A binder for this site, on a DUF2442 domain-containing protein from Bacteroidota, faces a mixed chemical problem: aromatic and aliphatic side chains lie among acidic ones, largely on loops. Covering nonpolar surface releases water, whereas covering a carboxylate strips away water that something must replace. All structures here are computed models, so every effect on binding is a prediction, not a measurement.

The target sequence is: MKVREEFVAYRTTLIGIEAAEYIGQFRIRVLFKDKTEKTVDFRPFLRQSTHPEIQKYLDEVHFRNFKVKDDNLQWGDYEMIFPISELYKGKISF

The starting minibinder, 64 residues long, is: QSLSEYLKEVLAYMEREMEREGVSPEKPKTFRFDLPNGDIVESVVRNKSDARNVFGMVRWKLMQ

Structure prediction before any mutation:
């Protein structure tokens, strides 16, 4: 029986982040616990945001200071965080 | 109340409820947030990793 598309989506929302590496130009290489790697470009999101709390991350010094904590990719005191499912897609878009 | 303050309260609430109820993989808890923009986030939480992800979903929907 087929539920592969739905099943895969469900499993990807359960997979945490193991590590993340800044590779320049507001791109981060994310390693998930299932060993999948995705390079995510955050520029489209950052350029579209109208929230001052997010716009500060257009400064690369602030942006590169992310951390993996509790299996999630996050910035600051949780000022910026993305659902793991969005990161697993490999791009942040609206 | 600012978006940042609201989101900090969401996270703090989840952490308090998880501690109070002893949330674990053996005793999961469903959190539901009816967001100010009319969206809903509802998900089963088993640990801190899940809670942070739910917080991320709340933030994501509010930034749309």
């Amino acid at each position: 029986m087929k539920v592969r598309e739905e099943f895969v989506a469900y499993r990807t929302t359960l997979i945490g982040i193991e590590a993340a590496e800044y590779i320049g130009q507001f791109r981060i290489r994310v390693l998930f616990k299932d060993k999948t790697e995705k390079t995510v470009d955050f520029r489209p999101f950052l350029r579209q945001s109208t929230h001052p709390e997010i716009q500060k991350y257009l400064d690369e010094v602030h942006f590169r200071n992310f951390k993996v904590k509790d299996d999630n990719l996050q910035w600051g005191d949780y000022e910026m965080i993305f659902p793991i499912s969005e990161l697993y897609k490999g791009k942040i878009s609206f | 109340q600012s978006l940042s303050e609201y989101l900090k309260e969401v996270l703090a609430y989840m952490e308090r409820e998880m501690e109070r109820e002893g949330v674990s993989p053996e005793k999961p808890k469903t959190f539901r947030f009816d967001l100010p923009n009319g969206d809903i986030v509802e998900s089963v939480v088993r640990n801190k990793s899940d809670a942070r992800n739910v917080f991320g979903m709340v933030r994501w929907k509010l930034m749309q």

This design meets the target mainly through helix 2 and is the first running best. Each variant is made from the running best and compared with it, and mutations always refer to the binder.

The first variant, p.Lys48Gln, changes a helix 2 lysine that rests against target Asp70. Predicted affinity is far lower, and the binder has no reliable placement. Positive charge at this position probably matters.

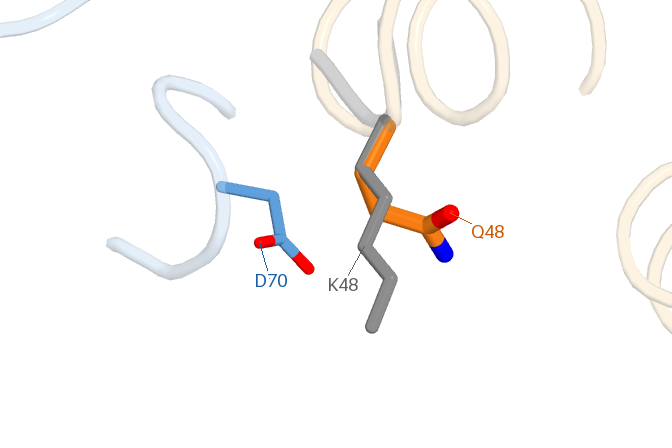
The p.Lys48Gln variant is laid onto the earlier pose beside target Asp70, with the old side chain gray, the new one orange and target residues blue. These views use one predicted model apiece and draw its polar contacts as dashes; only those that persist from model to model count as bonds in the text.

In p.Leu62Ser, the original helix 2 leucine only grazes target His51. The variant is predicted to bind much more weakly. No dependable binding arrangement emerges, which so slight a contact cannot explain; the leucine may support the binder's own fold.

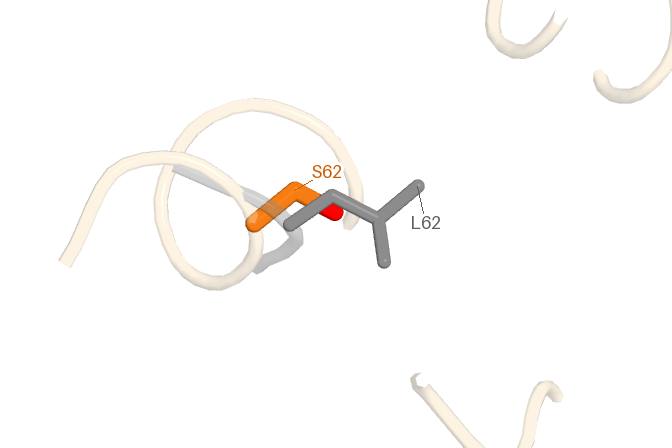
The p.Leu62Ser site is shown, with no target residue close enough to draw.

On helix 1, p.Leu3Pro replaces another leucine that brushes target His51. The mutation is predicted to be harmless, though it is not kept. Proline makes no lasting target contact, and is probably tolerated because a helix's first turn needs no backbone NH donor.

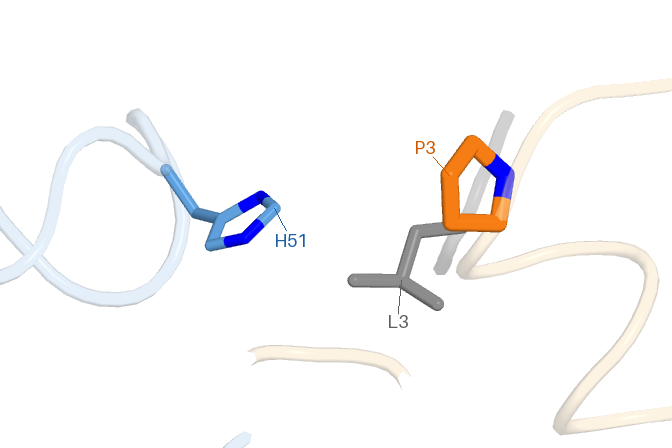
The p.Leu3Pro site appears with target His51.

The mutation p.Phe55Lys removes a helix 2 ring lying against target Tyr78 and Ile81. It comes out far behind in the prediction. The complex can no longer be modeled with confidence, plausibly because a charged amine suits this largely nonpolar patch poorly.

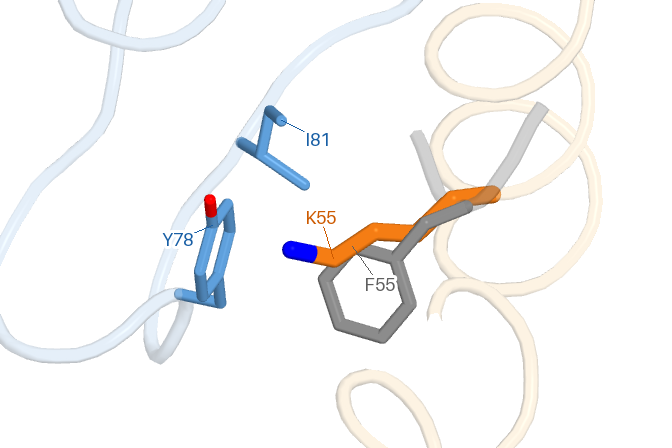
Target Tyr78 and Ile81 are drawn beside p.Phe55Lys.

One turn along, p.Arg59Phe replaces an arginine that touches target Ile54 and Met80 and hydrogen-bonds to the Glu79 backbone. Predicted affinity increases greatly, and this becomes the running best. The ring keeps target Ile54 and Met80 and adds Phe45, Ile81 and Phe82. This hydrophobic pocket likely accepts a nonpolar group more readily than a buried charge.

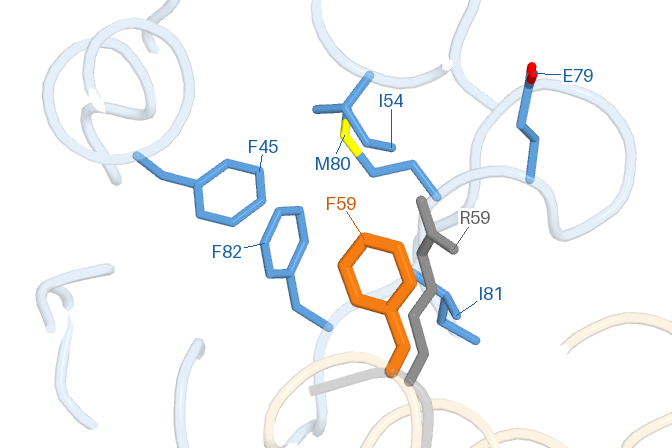
The p.Arg59Phe site is shown among target Phe45, Ile54, Glu79, Met80, Ile81 and Phe82.

Pairing p.Phe55Met with p.Phe59Val changes both the ring on target Tyr78 and Ile81 and the ring in that pocket. Binding is predicted to be far weaker. Met55 retains only target Tyr78, and Val59 scarcely reaches target Ile81. Lost nonpolar contact is the likely cause, though the two effects cannot be separated.

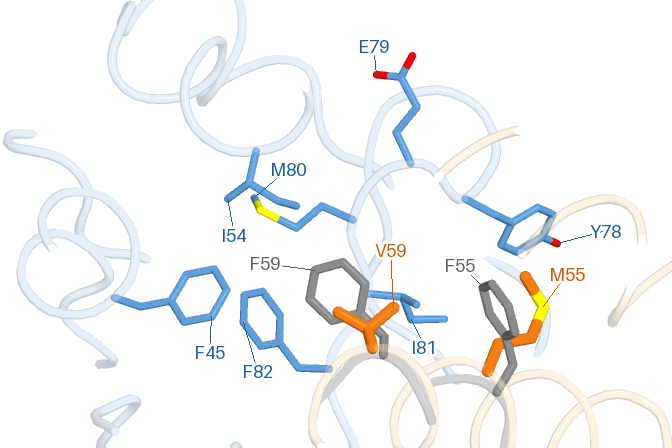
The mutations p.Phe55Met and p.Phe59Val appear with target residues including Phe45, Tyr78 and Ile81.

The next variant combines p.Ser49Gln and p.Trp60Leu on helix 2. Ser49 touches target Asp71 and hydrogen-bonds with Asp70 and Asn72, while Trp60 spans target Phe45, Phe82, Pro83, Glu86 and Ile92 through Phe94. Predicted affinity decreases sharply. The binder shifts, Gln49 meets target Leu14, and Leu60 loses target Glu86, Ser93 and Phe94. Either mutation could be responsible.

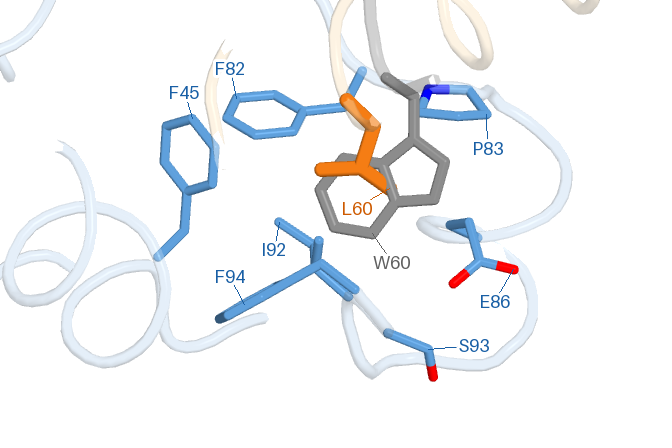
The p.Trp60Leu site is drawn with target residues including Phe45, Phe82, Pro83 and Ile92.

With p.Arg52Val, helix 2 gives up an arginine that forms a salt bridge with target Asp70, touches Asn72 and hydrogen-bonds to Tyr78. The variant is predicted to bind more tightly and is carried forward. Valine sits against target Asp70 and Ile81. Compact nonpolar contact may be worth more here than polar bonds that require immobilizing and desolvating a long side chain.

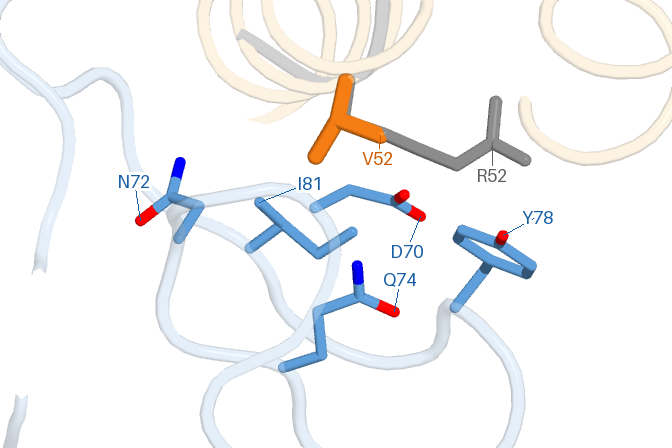
Target Asp70, Asn72, Gln74, Tyr78 and Ile81 are shown around p.Arg52Val.

Next door, p.Asn53Ser shortens a residue that contacts target Leu14 and Ile84 and hydrogen-bonds to the Ile84 backbone. This is predicted to be very harmful. Serine bonds to target Asn72 instead, suggesting that it lacks the reach for asparagine's backbone partner.

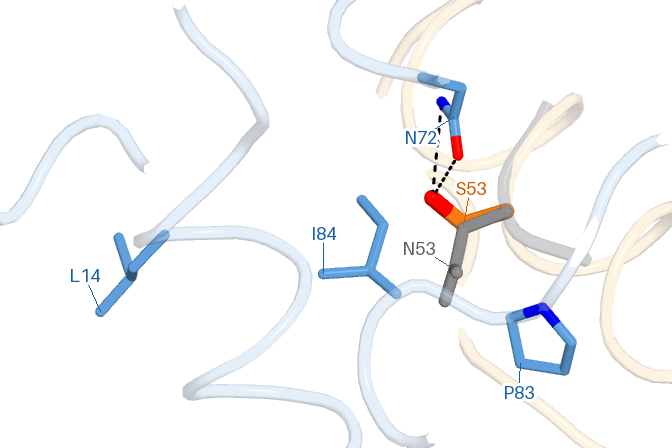
The p.Asn53Ser site appears with target Leu14, Asn72, Pro83 and Ile84.

Together, p.Ser4Arg and p.Met63Lys replace a helix 1 serine that skims target Glu53 and a helix 2 methionine set against target Phe45, His51 and Ile54. Predicted affinity is lower. Arg4 forms a salt bridge with target Glu79, while Lys63 touches target Phe45 and Phe94 but leaves His51 and Ile54. A charge among these rings may cost more than the bridge returns, although neither mutation is tested alone.

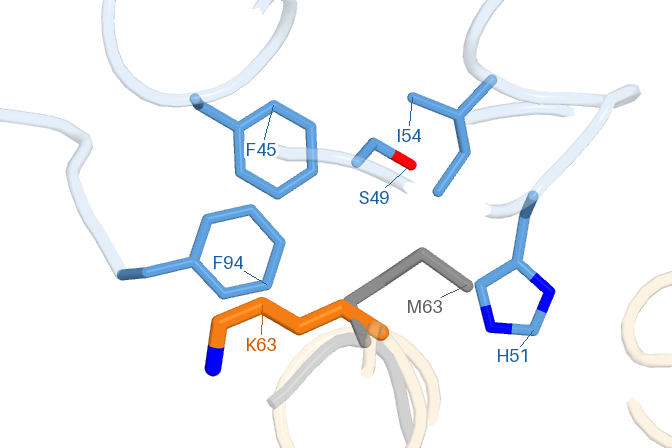
The p.Met63Lys site is shown with target Phe45, Ser49, His51, Ile54 and Phe94.

Another variant joins p.Leu11Arg, at a helix 1 leucine touching target Tyr78, with p.Arg46Lys, at a loop arginine without a stable target partner. The pair comes out ahead in the prediction and becomes the running best. Arg11 keeps target Tyr78 and adds a salt bridge to Asp77, while Lys46 meets target Tyr10. Either gain may outweigh the loss of a salt bridge between binder Lys48 and target Asp70.

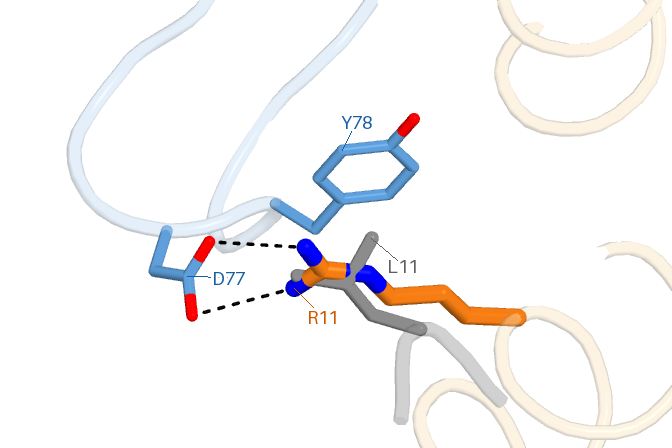
Target Asp77 and Tyr78 are drawn beside p.Leu11Arg.

The combination of p.Ser49Arg and p.Trp60Met exchanges the serine hydrogen-bonded to target Asp70 and Asp71 and the tryptophan covering the patch around target Phe82. It is predicted to bind more weakly. Arg49 makes a salt bridge with target Asp71 and bonds to the Leu14 backbone instead of Asp70's, while Met60 loses target Glu86 and Ser93. The altered hydrogen bonding, the reduced coverage or both may be responsible.

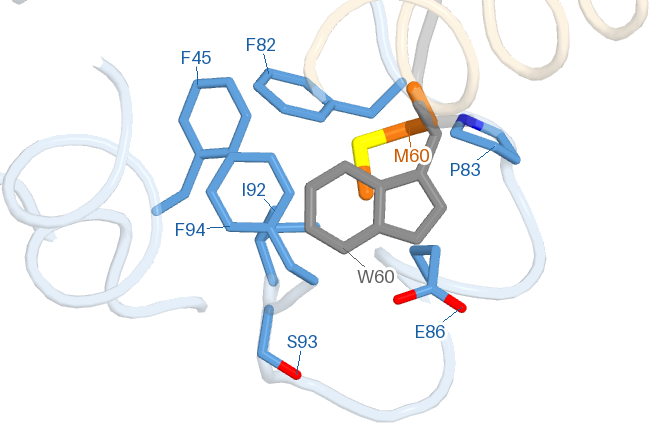
The p.Trp60Met site appears with target residues including Phe45, Phe82, Glu86 and Ser93.

In p.Asn52's precursor, valine rests on target Asp70 and Ile81, and p.Val52Asn swaps it for an amide of similar size. Predicted affinity decreases. Asparagine hydrogen-bonds to the backbone of target Lys69 and Asp70 but leaves Ile81, and binder Ser49 loses its own bond to target Asp70. The new bonds apparently do not repay those losses.

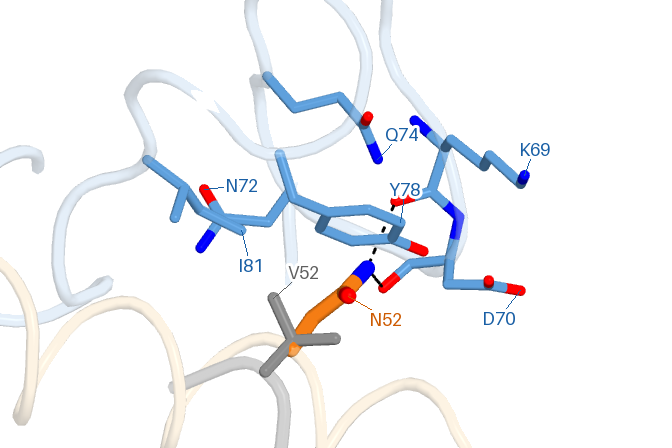
Target residues including Lys69, Asp70 and Ile81 surround p.Val52Asn.

Two rings enter with p.Val52Tyr and p.Met63His, replacing that same valine and the methionine on target Phe45, His51, Ile54 and Phe94. The variant comes out behind in the prediction. Tyr52 trades target Ile81 for Tyr78, and His63 keeps only target Phe45 and His51. Poorer nonpolar packing at either position could explain it.

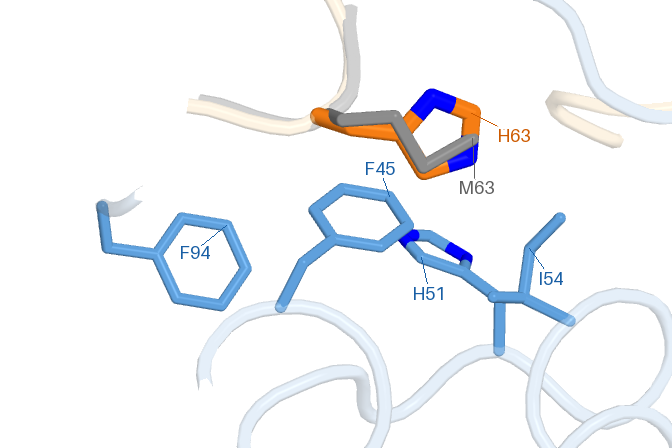
The p.Met63His site is drawn with target Phe45, His51, Ile54 and Phe94.

The mutation p.Phe59Met replaces the ring held by target Phe45, Ile54, Met80, Ile81 and Phe82. Predicted affinity is essentially unchanged, and the running best keeps phenylalanine. Methionine contacts only target Met80 and Ile81, suggesting that a nonpolar side chain with enough reach matters more than aromaticity.

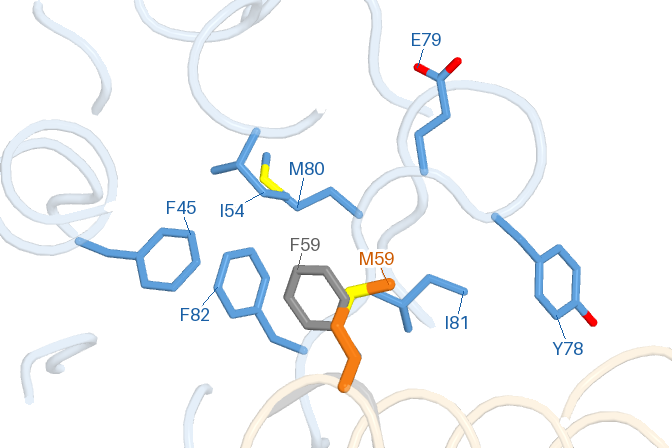
The p.Phe59Met site appears among target residues including Phe45, Met80 and Ile81.

With p.Gly56Val, a side chain is added where helix 2 lightly brushes target Ile81, Phe82 and Pro83. The mutation is predicted to be strongly harmful. Valine presses on all three, while binder Ser49 loses its hydrogen bonds to target Asp70 and Asp71. The added bulk probably keeps the helix from seating closely.

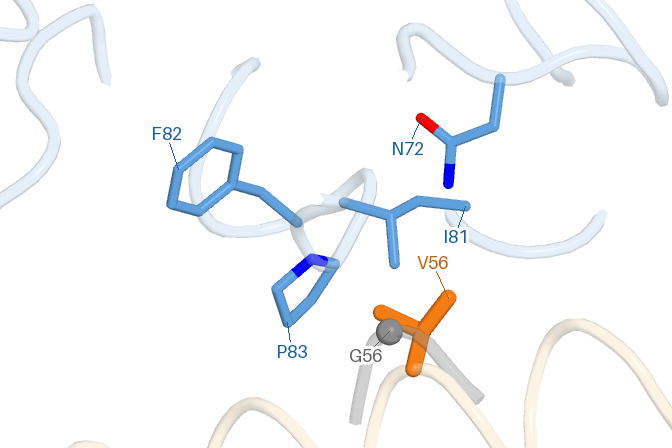
Target Asn72, Ile81, Phe82 and Pro83 are shown around p.Gly56Val.

On helix 1, p.Ser4Asn changes a residue whose backbone hydrogen-bonds to target Glu53. The variant comes out level in the prediction, and serine stays. Asparagine lies against target Glu53 without that bond, which therefore seems to contribute little.

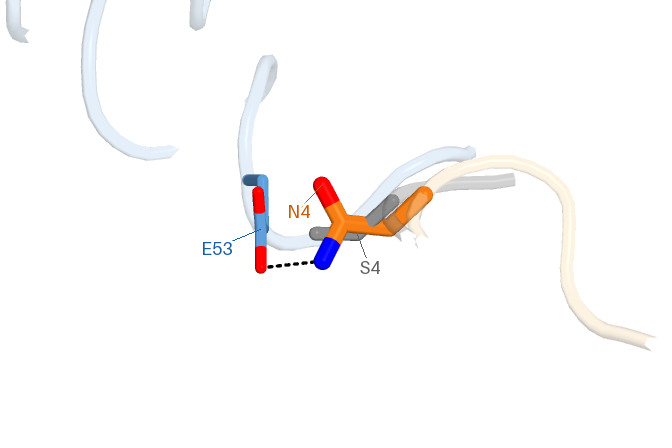
The p.Ser4Asn site is drawn beside target Glu53.

The best design overall carries p.Leu11Arg, p.Arg46Lys, p.Arg52Val and p.Arg59Phe. Its interface is modeled with confidence, and it is predicted to bind far more tightly than the starting design.

Its sequence is: QSLSEYLKEVRAYMEREMEREGVSPEKPKTFRFDLPNGDIVESVVKNKSDAVNVFGMVFWKLMQ

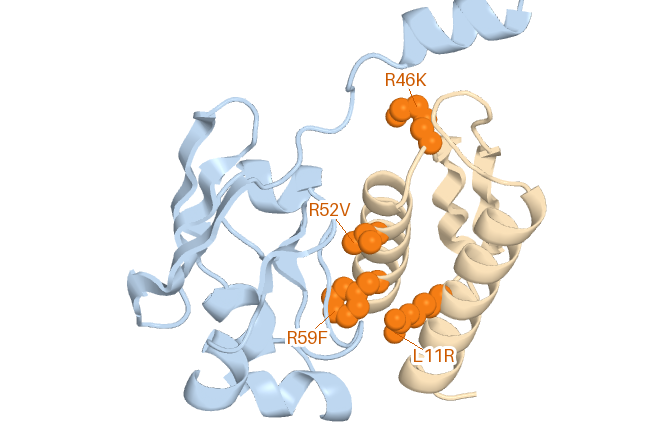
The whole complex is shown with the target pale blue, the binder pale orange and the side chains that differ from the start as orange spheres.

For this target, the predictions favor a binder helix with a nonpolar face: compact valine at 52, phenylalanine at 55, phenylalanine or methionine at 59, and glycine at 56 to allow a close approach. Binder Trp60, Met63 and the hydrogen-bonding Ser49 also appear preferred, although they are changed only in pairs. Around that face, the predictions favor Lys48 beside target Asp70, Asn53 reaching the target Ile84 backbone, and Leu62, perhaps for the binder's fold. Arg11 near target Asp77 and Lys46 near target Tyr10 are favored together, while binder positions 3 and 4 look more tolerant. The changes to avoid, by these predictions, are charge on the nonpolar face, a polar side chain at 52, a shorter one at 53 and added bulk at 56.